Researcher: The surface this antibody Fv covers on the polyhydroxyalkanoic acid system protein from Spongiibacteraceae spans helices, strands and loops, mixing hydrophobic and polar side chains.

The target is: MANIQITHDYTMPADELKAKIDELAAEMAGRYQLQCTWSADNCMKFQRSGASGEIRINDGHLALSLKLGMMLGAFKSTIEKDMKKFLIDTIR

The starting Fv is: VH: EVKLVESGGGLVKPGGSLKLSCAASGFTLSDYMMSWVRQTADKRLEWVASIFKEDDPAYSGSVKGRFTISRDIARNILYLQMSSLRSEDTAMYYCARTTRSIIAFDHWGQGTLVTVSS VL: DVVVTQTPLSLPVSLGDQASISCRSSEVDPDGNGINLVEWYLQKPGQSPKLLIYKGSNRYPGVPDRFSGSGSGTDFTLKISRVEAEDLGVYYCFDQGFYSAKFGGGTKLEIK

Predicted structure:
């Protein structure tokens, strides 16, 4: 089992932040077949066979976690790099 | 045309070592998750190992610590280094490709037979 | 540990029959809300396996529409609406769930 944990600071307004998180969700769904749903105002969940995770919003901070199953762990570095790049490029 | 050709199988004694190769053509091996899947004489299939980048090889519990998946990108070859072989490792070993967008074994080689016997 | 069970083990049919193959996984999603997505493969005699269905219900390009996959949670079904001679062989499901990456034991589709 492989784990990804990312933290990221932001200053943008909440409405804009949620729109950018929706963009990330769409990209993850297309690339890795993750189902992404808001489970609370401040929490988006990622889910599929062999993967489970969330993005949590905490007053200027994002905390992203993703657990990967045995075979999908082979994608760990690529998923982590893709998520970090998205956060750096689009969430300020 | 996507083509995968396994080689390196043979007869080996328990505790021995063997290195399998899978020559890929028709695609760039480093763009895909590559896997080894084995089939025992009773026709059961078992996922063995997968690699997409050198930093994140993944192994089934049955082979972890004994097998190493690796690649030669320049030659477009996938490898499986097997050591501490056991009789239950006897199987036909297939090389398989996974496209990230479907995350399934969309192409398989024809296999190479490994027999572990006294 | 996770067990992936296929039923039946052998499925004798006449050409033109409908066939139904079941795949069940013992895996429990960590959050209790998991989406298990299985793949289905066919291995004809003397050949390597070939992909039929991915993500539970999507046909791989070139797979005839008489093949359909369905199911959710831990229970999945492959159906063949009208069996043809080229469909004979052993069918495997693959569960790449959170705690497993395991094939079912196989279902042999054969003529009565």
């Amino acid at each position: 089992m492989a784990n990804i944990q990312i933290t990221h600071d932001y200053t943008m307004p909440a409405d804009e932040l949620k729109a950018k998180i929706d963009e990330l969700a769409a990209e993850m769904a297309g690339r890795y077949q993750l189902q992404c749903t808001w489970s609370a105002d401040n929490c988006m969940k990622f889910q599929r066979s062999g993967a489970s995770g969330e993005i949590r919003i905490n007053d200027g901070h994002l905390a992203l976690s993703l657990k990967l199953g045995m075979m999908l762990g082979a994608f760990k570095s690529t998923i982590e790099k893709d998520m970090k790049k998205f956060l750096i490029d689009t969430i300020r | 045309e996507v083509k995968l050709v396994e080689s390196g199988g043979g007869l080996v004694k328990p505790g021995g070592s063997l290195k399998l190769s899978c020559a890929a053509s028709g695609f760039t091996l480093s763009d895909y998750m590559m896997s080894w899947v084995r089939q025992t004489a009773d026709k059961r299939l078992e996922w063995v190992a997968s690699i997409f980048k050198e930093d994140d090889p993944a192994y089934s519990g049955s082979v972890k610590g004994r097998f190493t998946i690796s690649r030669d990108i320049a030659r477009n070859i996938l490898y499986l280094q097997m050591s501490s072989l056991r009789s239950e490792d006897t199987a036909m070993y297939y090389c398989a490709r996974t496209t990230r967008s479907i995350i399934a074994f969309d192409h398989w080689g024809q296999g190479t037979l490994v027999t572990v016997s006294s | 540990d996770v067990v992936v069970t296929q039923t039946p083990l052998s499925l004798p049919v006449s050409l033109g029959d409908q066939a139904s193959i079941s795949c069940r996984s013992s895996e429990v999603d960590p959050d209790g809300n998991g989406i298990n997505l299985v793949e289905w493969y066919l291995q004809k005699p003397g050949q390597s396996p070939k992909l039929l269905i991915y993500k539970g219900s999507n046909r791989y390009p070139g797979v005839p529409d008489r093949f359909s996959g369905s199911g959710s949670g831990t229970d999945f079904t492959l159906k063949i609406s009208r069996v043809e001679a080229e469909d004979l062989g052993v069918y495997y499901c693959f569960d790449q769930g959170f705690y497993s990456a395991k094939f079912g034991g196989g279902t042999k589709l054969e003529i009565k």

Modeller: All structures and outcomes here come from computation, not experiment. H: and L: mark the binder's heavy and light chains, each numbered sequentially, while target residues have no prefix.

Researcher: What does H:F105V/L:F94Y, in CDR-H3 and CDR-L3, do?

Modeller: It underperforms in silico. Both phenylalanines rest against M71. Tyrosine keeps that contact but the shorter valine loses it, probably leaving the hydrophobic methionine less well enclosed.

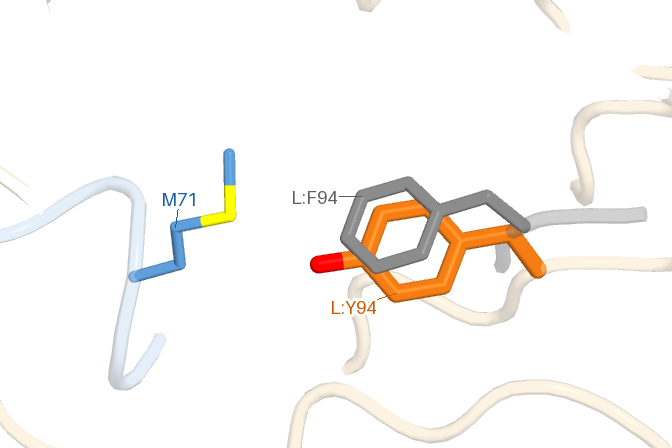
L:F94Y beside M71, with the old side chain gray, the new one orange and the target blue. Throughout, dashed lines are the polar contacts of just the one model drawn; only those that persist from model to model count as bonds in the text.

Researcher: And H:R100D/L:G97Q, in the same loops?

Modeller: The predicted effect is strongly negative. H:R100 hydrogen-bonds to Y32, lies against Y32 and F75, and forms a salt bridge with D82. Aspartate, shorter and opposite in charge, keeps none of this. L:Q97 gains a backbone hydrogen bond to S49, apparently too little compensation.

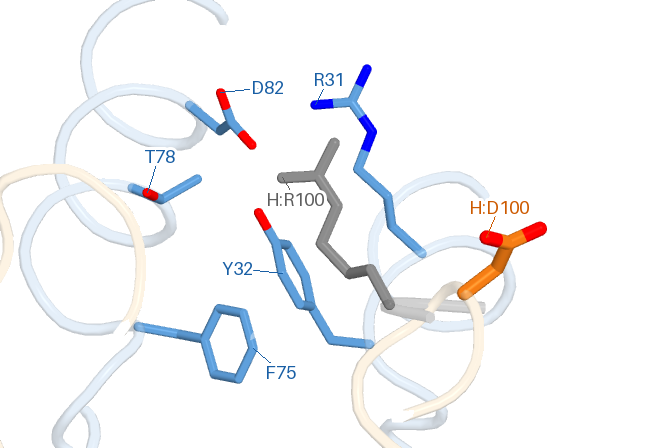
H:R100D with R31, Y32, F75 and D82.

Researcher: What about H:A58Y/L:G97N, in CDR-H2 and CDR-L3?

Modeller: It comes out far behind in the prediction. The alanine sits against A74, and the glycine grazes S49 and G50. Larger residues may not fit, but the variant cannot be placed reliably enough to tell.

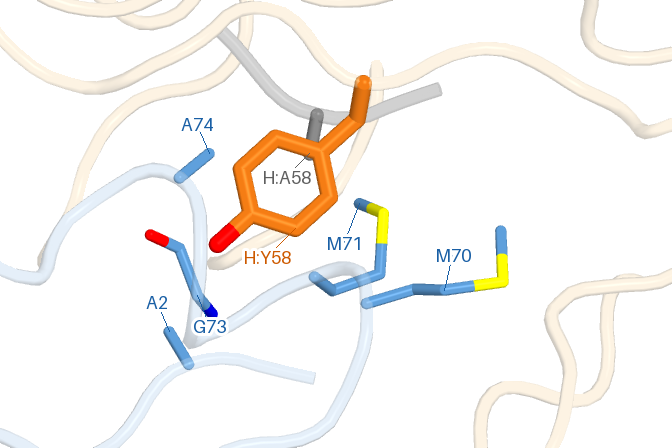
H:A58Y with M70, M71, G73 and A74.

Researcher: How does H:M33D/L:I35K, in CDR-H1 and CDR-L1, fare?

Modeller: It underperforms badly in silico. In the parent sequence, H:M33 covers M71 and F75, and L:I35 meets Q35. Burying a charge against hydrophobic residues is probably costly, although the variant's binding geometry is uncertain.

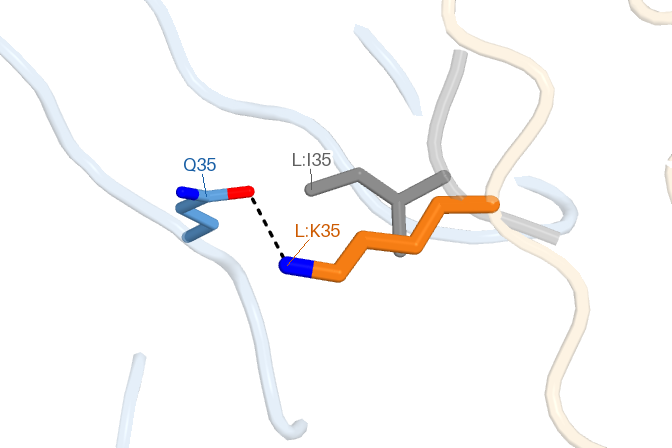
L:I35K beside Q35.

Researcher: And L:L37E/L:S100A, in CDR-L1 and CDR-L3?

Modeller: This variant comes out ahead in the prediction and becomes the parent sequence. Glutamate only brushes S49, as leucine did, and alanine makes a faint new contact with M70. The benefit may be indirect: L:D31 gains a salt bridge with K67, L:P30 reaches M1, and L:F98 reaches G69.

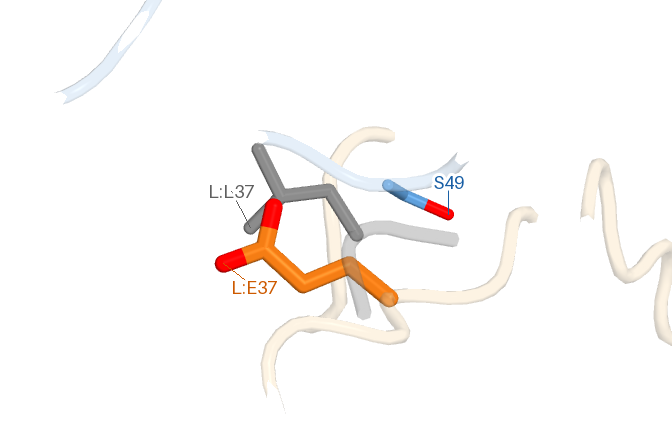
L:L37E beside S49.

Researcher: What happens with H:S50Y/H:D56S, both in CDR-H2?

Modeller: The predicted effect is negative. Tyrosine turns light contacts with M71 and A74 into packing and hydrogen-bonds to the target backbone. However, H:S56 gives up the aspartate's packing on A74, K76 and S77 and its hydrogen bonds to S77. That loss may dominate, even though H:D55 takes over bonding to S77.

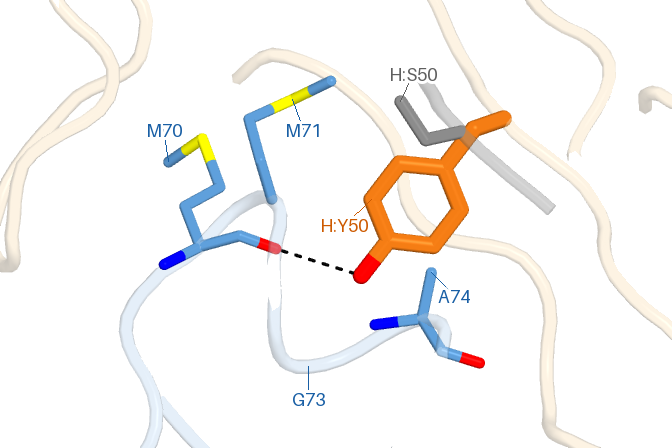
H:S50Y with M70, M71, G73 and A74.

Researcher: What about H:R100N/H:S101F, in CDR-H3?

Modeller: It comes out about level in the prediction and is not kept. Asparagine loses the arginine's contacts, but phenylalanine, replacing a loosely engaged serine, covers Y32, F75 and I79. Aromatic packing from the neighbouring position plausibly offsets the loss.

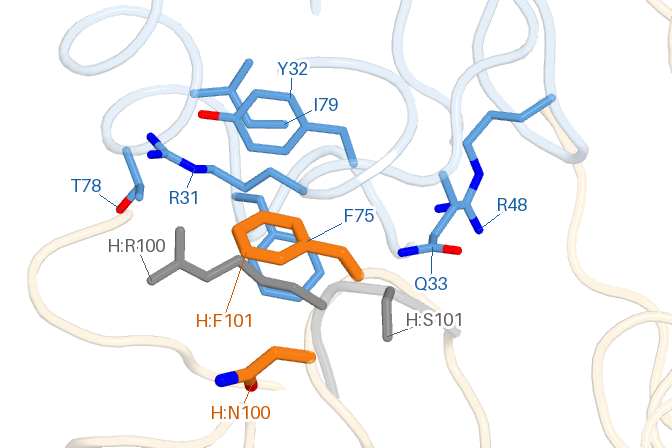
H:R100N/H:S101F with Y32, R48, F75 and I79.

Researcher: And H:R100M/H:I103P, in that loop too?

Modeller: It underperforms in silico. Methionine still lies against Y32 and F75 but cannot supply the hydrogen bond or salt bridge. Proline abandons the isoleucine's hydrophobic contacts with M71, L72 and F75. Either loss could be responsible.

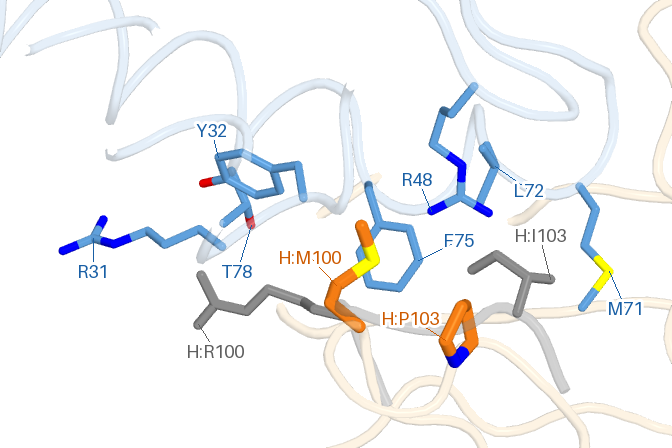
H:R100M/H:I103P with Y32, M71, L72 and F75.

Researcher: How does L:D31S/L:F98I, in CDR-L1 and CDR-L3, compare?

Modeller: The predicted effect is roughly neutral, so the parent sequence stays. Serine loses the hydrogen bond to S52 and the salt bridge with K67. Isoleucine holds on to M1, G50, A51 and K67, but drops S52, G69 and a backbone bond with M70. The contacts do not explain why this costs so little.

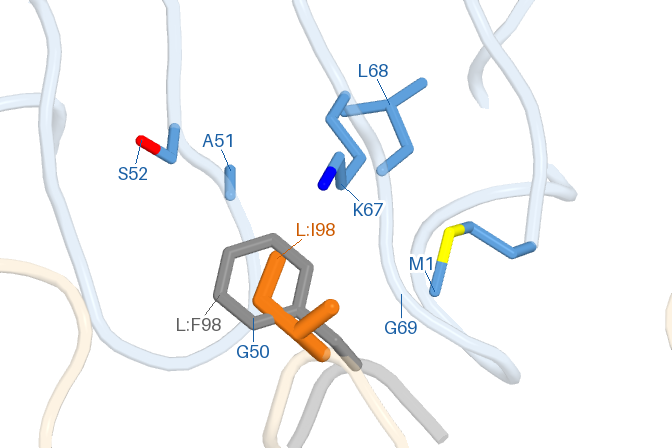
L:F98I with M1, G50, A51, S52, K67 and G69.

Researcher: What of L:K55H/L:D95L, in CDR-L2 and CDR-L3?

Modeller: It roughly ties in silico and is not carried forward. Histidine loses the lysine's hydrogen bond to Q33, and leucine loses a marginal contact with S49. A new salt bridge between L:E37 and R48 may compensate.

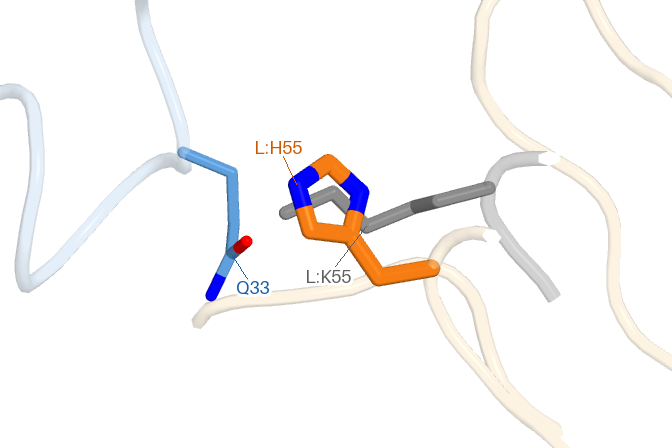
L:K55H beside Q33.

Researcher: And L:P30L/L:E37Q, within CDR-L1?

Modeller: That variant falls behind in the prediction. Leucine loses the proline's contact with M1, while glutamine skims S49 just as glutamate does. The proline's packing and rigidity or the glutamate's charge could matter, but the pairing cannot separate them.

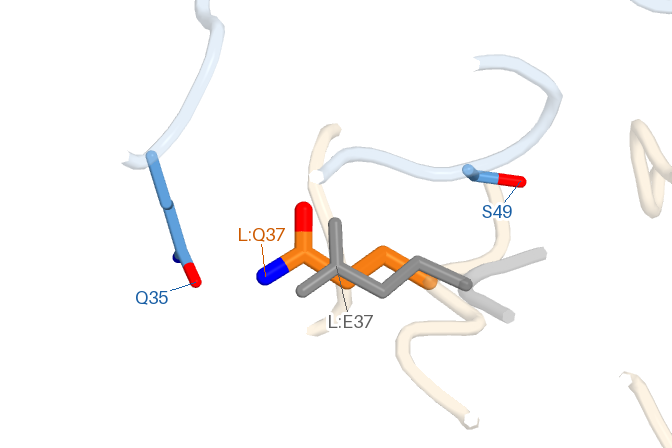
L:E37Q with Q35 and S49.

Researcher: What does H:K53D/H:D56N do in CDR-H2?

Modeller: It outperforms in silico and becomes the parent sequence. Where lysine only grazed T78, aspartate hydrogen-bonds to it, and H:N56 preserves the bonds to S77. Short polar side chains seem to suit these helix hydroxyls, though neither substitution can be credited alone.

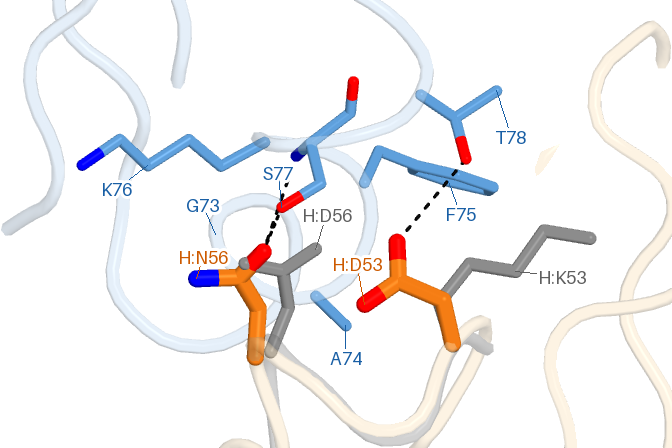
H:K53D/H:D56N with A74, K76, S77 and T78.

Researcher: What about L:G34P/L:I35N, in CDR-L1?

Modeller: The predicted effect is positive, and both substitutions join the parent sequence. Neither glycine nor proline engages the target steadily, and asparagine loosens the isoleucine's packing on Q47 and R48. Elsewhere, L:P30 regains M1 and L:F98 regains G69, while L:D31 loses its bond to S52. Proline may steady the loop, but the direct contacts offer no explanation.

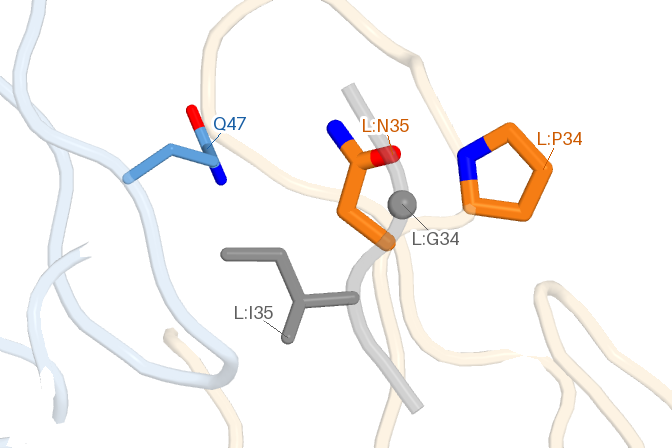
L:G34P/L:I35N near Q47, with the old binder overlaid on the new pose.

Researcher: And H:N56D/L:F98I, in CDR-H2 and CDR-L3?

Modeller: It comes out behind in the prediction. Aspartate keeps the bonds to S77, but isoleucine again sheds S52 and G69, and the backbone bonds from L:G97 and L:F98 to M70 disappear. Since L:F98I was tolerated alongside L:D31S, the cost may depend on context or on the restored charge.

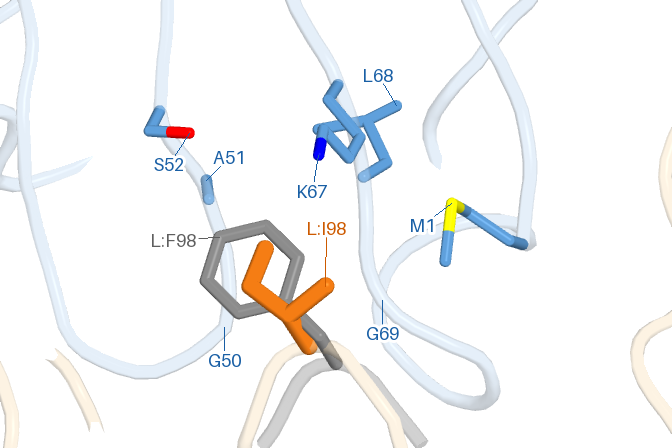
L:F98I with M1, S52, K67 and G69.

Researcher: How does H:F52W/H:N56Q, in CDR-H2, fare?

Modeller: In silico, it underperforms. Tryptophan retains the packing on F75 and T78, adding contact with A74 and a hydrogen bond to T78. Glutamine stays against the helix but loses the bonds to S77, perhaps because its extra length misplaces the amide.

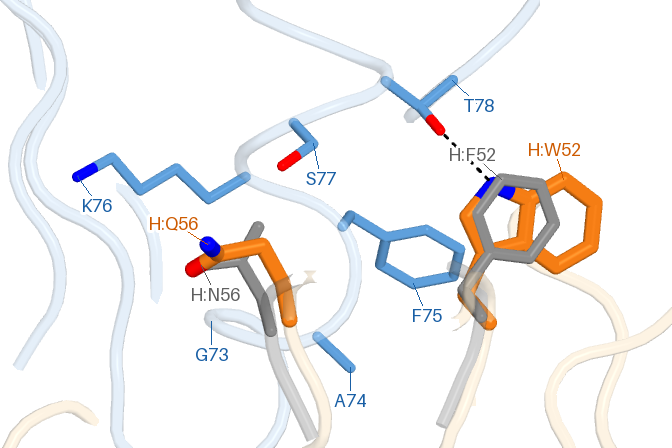
H:F52W/H:N56Q with A74, F75, S77 and T78.

Researcher: And L:G97D/L:Y99F, in CDR-L3?

Modeller: The predicted effect is negative. Phenylalanine meets M1 as tyrosine does, while aspartate trades the glycine's backbone bond with M70 for a bond to the G50 backbone. A side chain here may disturb the close approach of the two backbones.

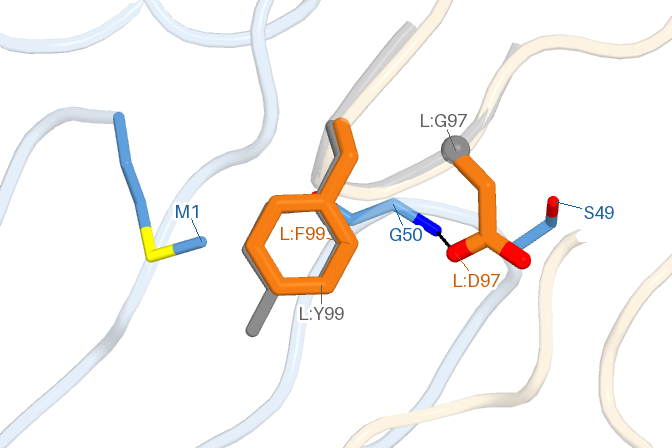
L:G97D/L:Y99F with M1, S49 and G50.

Researcher: Which design is best overall?

Modeller: The one carrying H:K53D/H:D56N and L:G34P/L:I35N/L:L37E/L:S100A. It comes out far ahead of the start in the prediction, with a confidently modelled interface.

Its sequence is: VH: EVKLVESGGGLVKPGGSLKLSCAASGFTLSDYMMSWVRQTADKRLEWVASIFDEDNPAYSGSVKGRFTISRDIARNILYLQMSSLRSEDTAMYYCARTTRSIIAFDHWGQGTLVTVSS VL: DVVVTQTPLSLPVSLGDQASISCRSSEVDPDGNPNNEVEWYLQKPGQSPKLLIYKGSNRYPGVPDRFSGSGSGTDFTLKISRVEAEDLGVYYCFDQGFYAAKFGGGTKLEIK

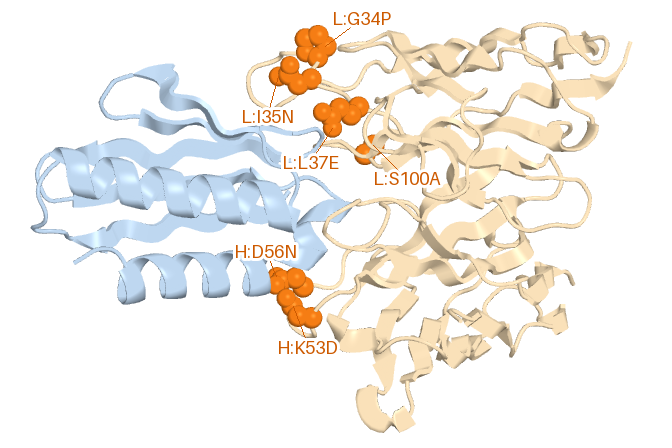
The final complex, with the target pale blue, the binder pale orange and side chains that differ from the start as orange spheres.

Researcher: So what does this target want from a binder?

Modeller: The predictions favor a hydrophobic centre: H:M33, H:W47, H:F105 and L:F94 around M71, with H:F52 on F75 and H:I103 on L72. Y32 and F75 suit a large CDR-H3 side chain, either H:R100, which also pairs with D82, or a neighbouring phenylalanine. Along S77 and T78, they favor short hydrogen-bonding residues, H:D53 and H:N56.

In the light chain, they favor L:G97 and L:F98 against the M70 backbone, along with the pairs L:P34/L:N35 and L:E37/L:A100, whose benefits look indirect. They argue against charge or smaller side chains in the hydrophobic centre, aspartate in place of H:R100, any tested replacement of L:G97, and giving up the H:N56 bonds to S77. Because every variant changes two residues, each single-position preference remains an inference.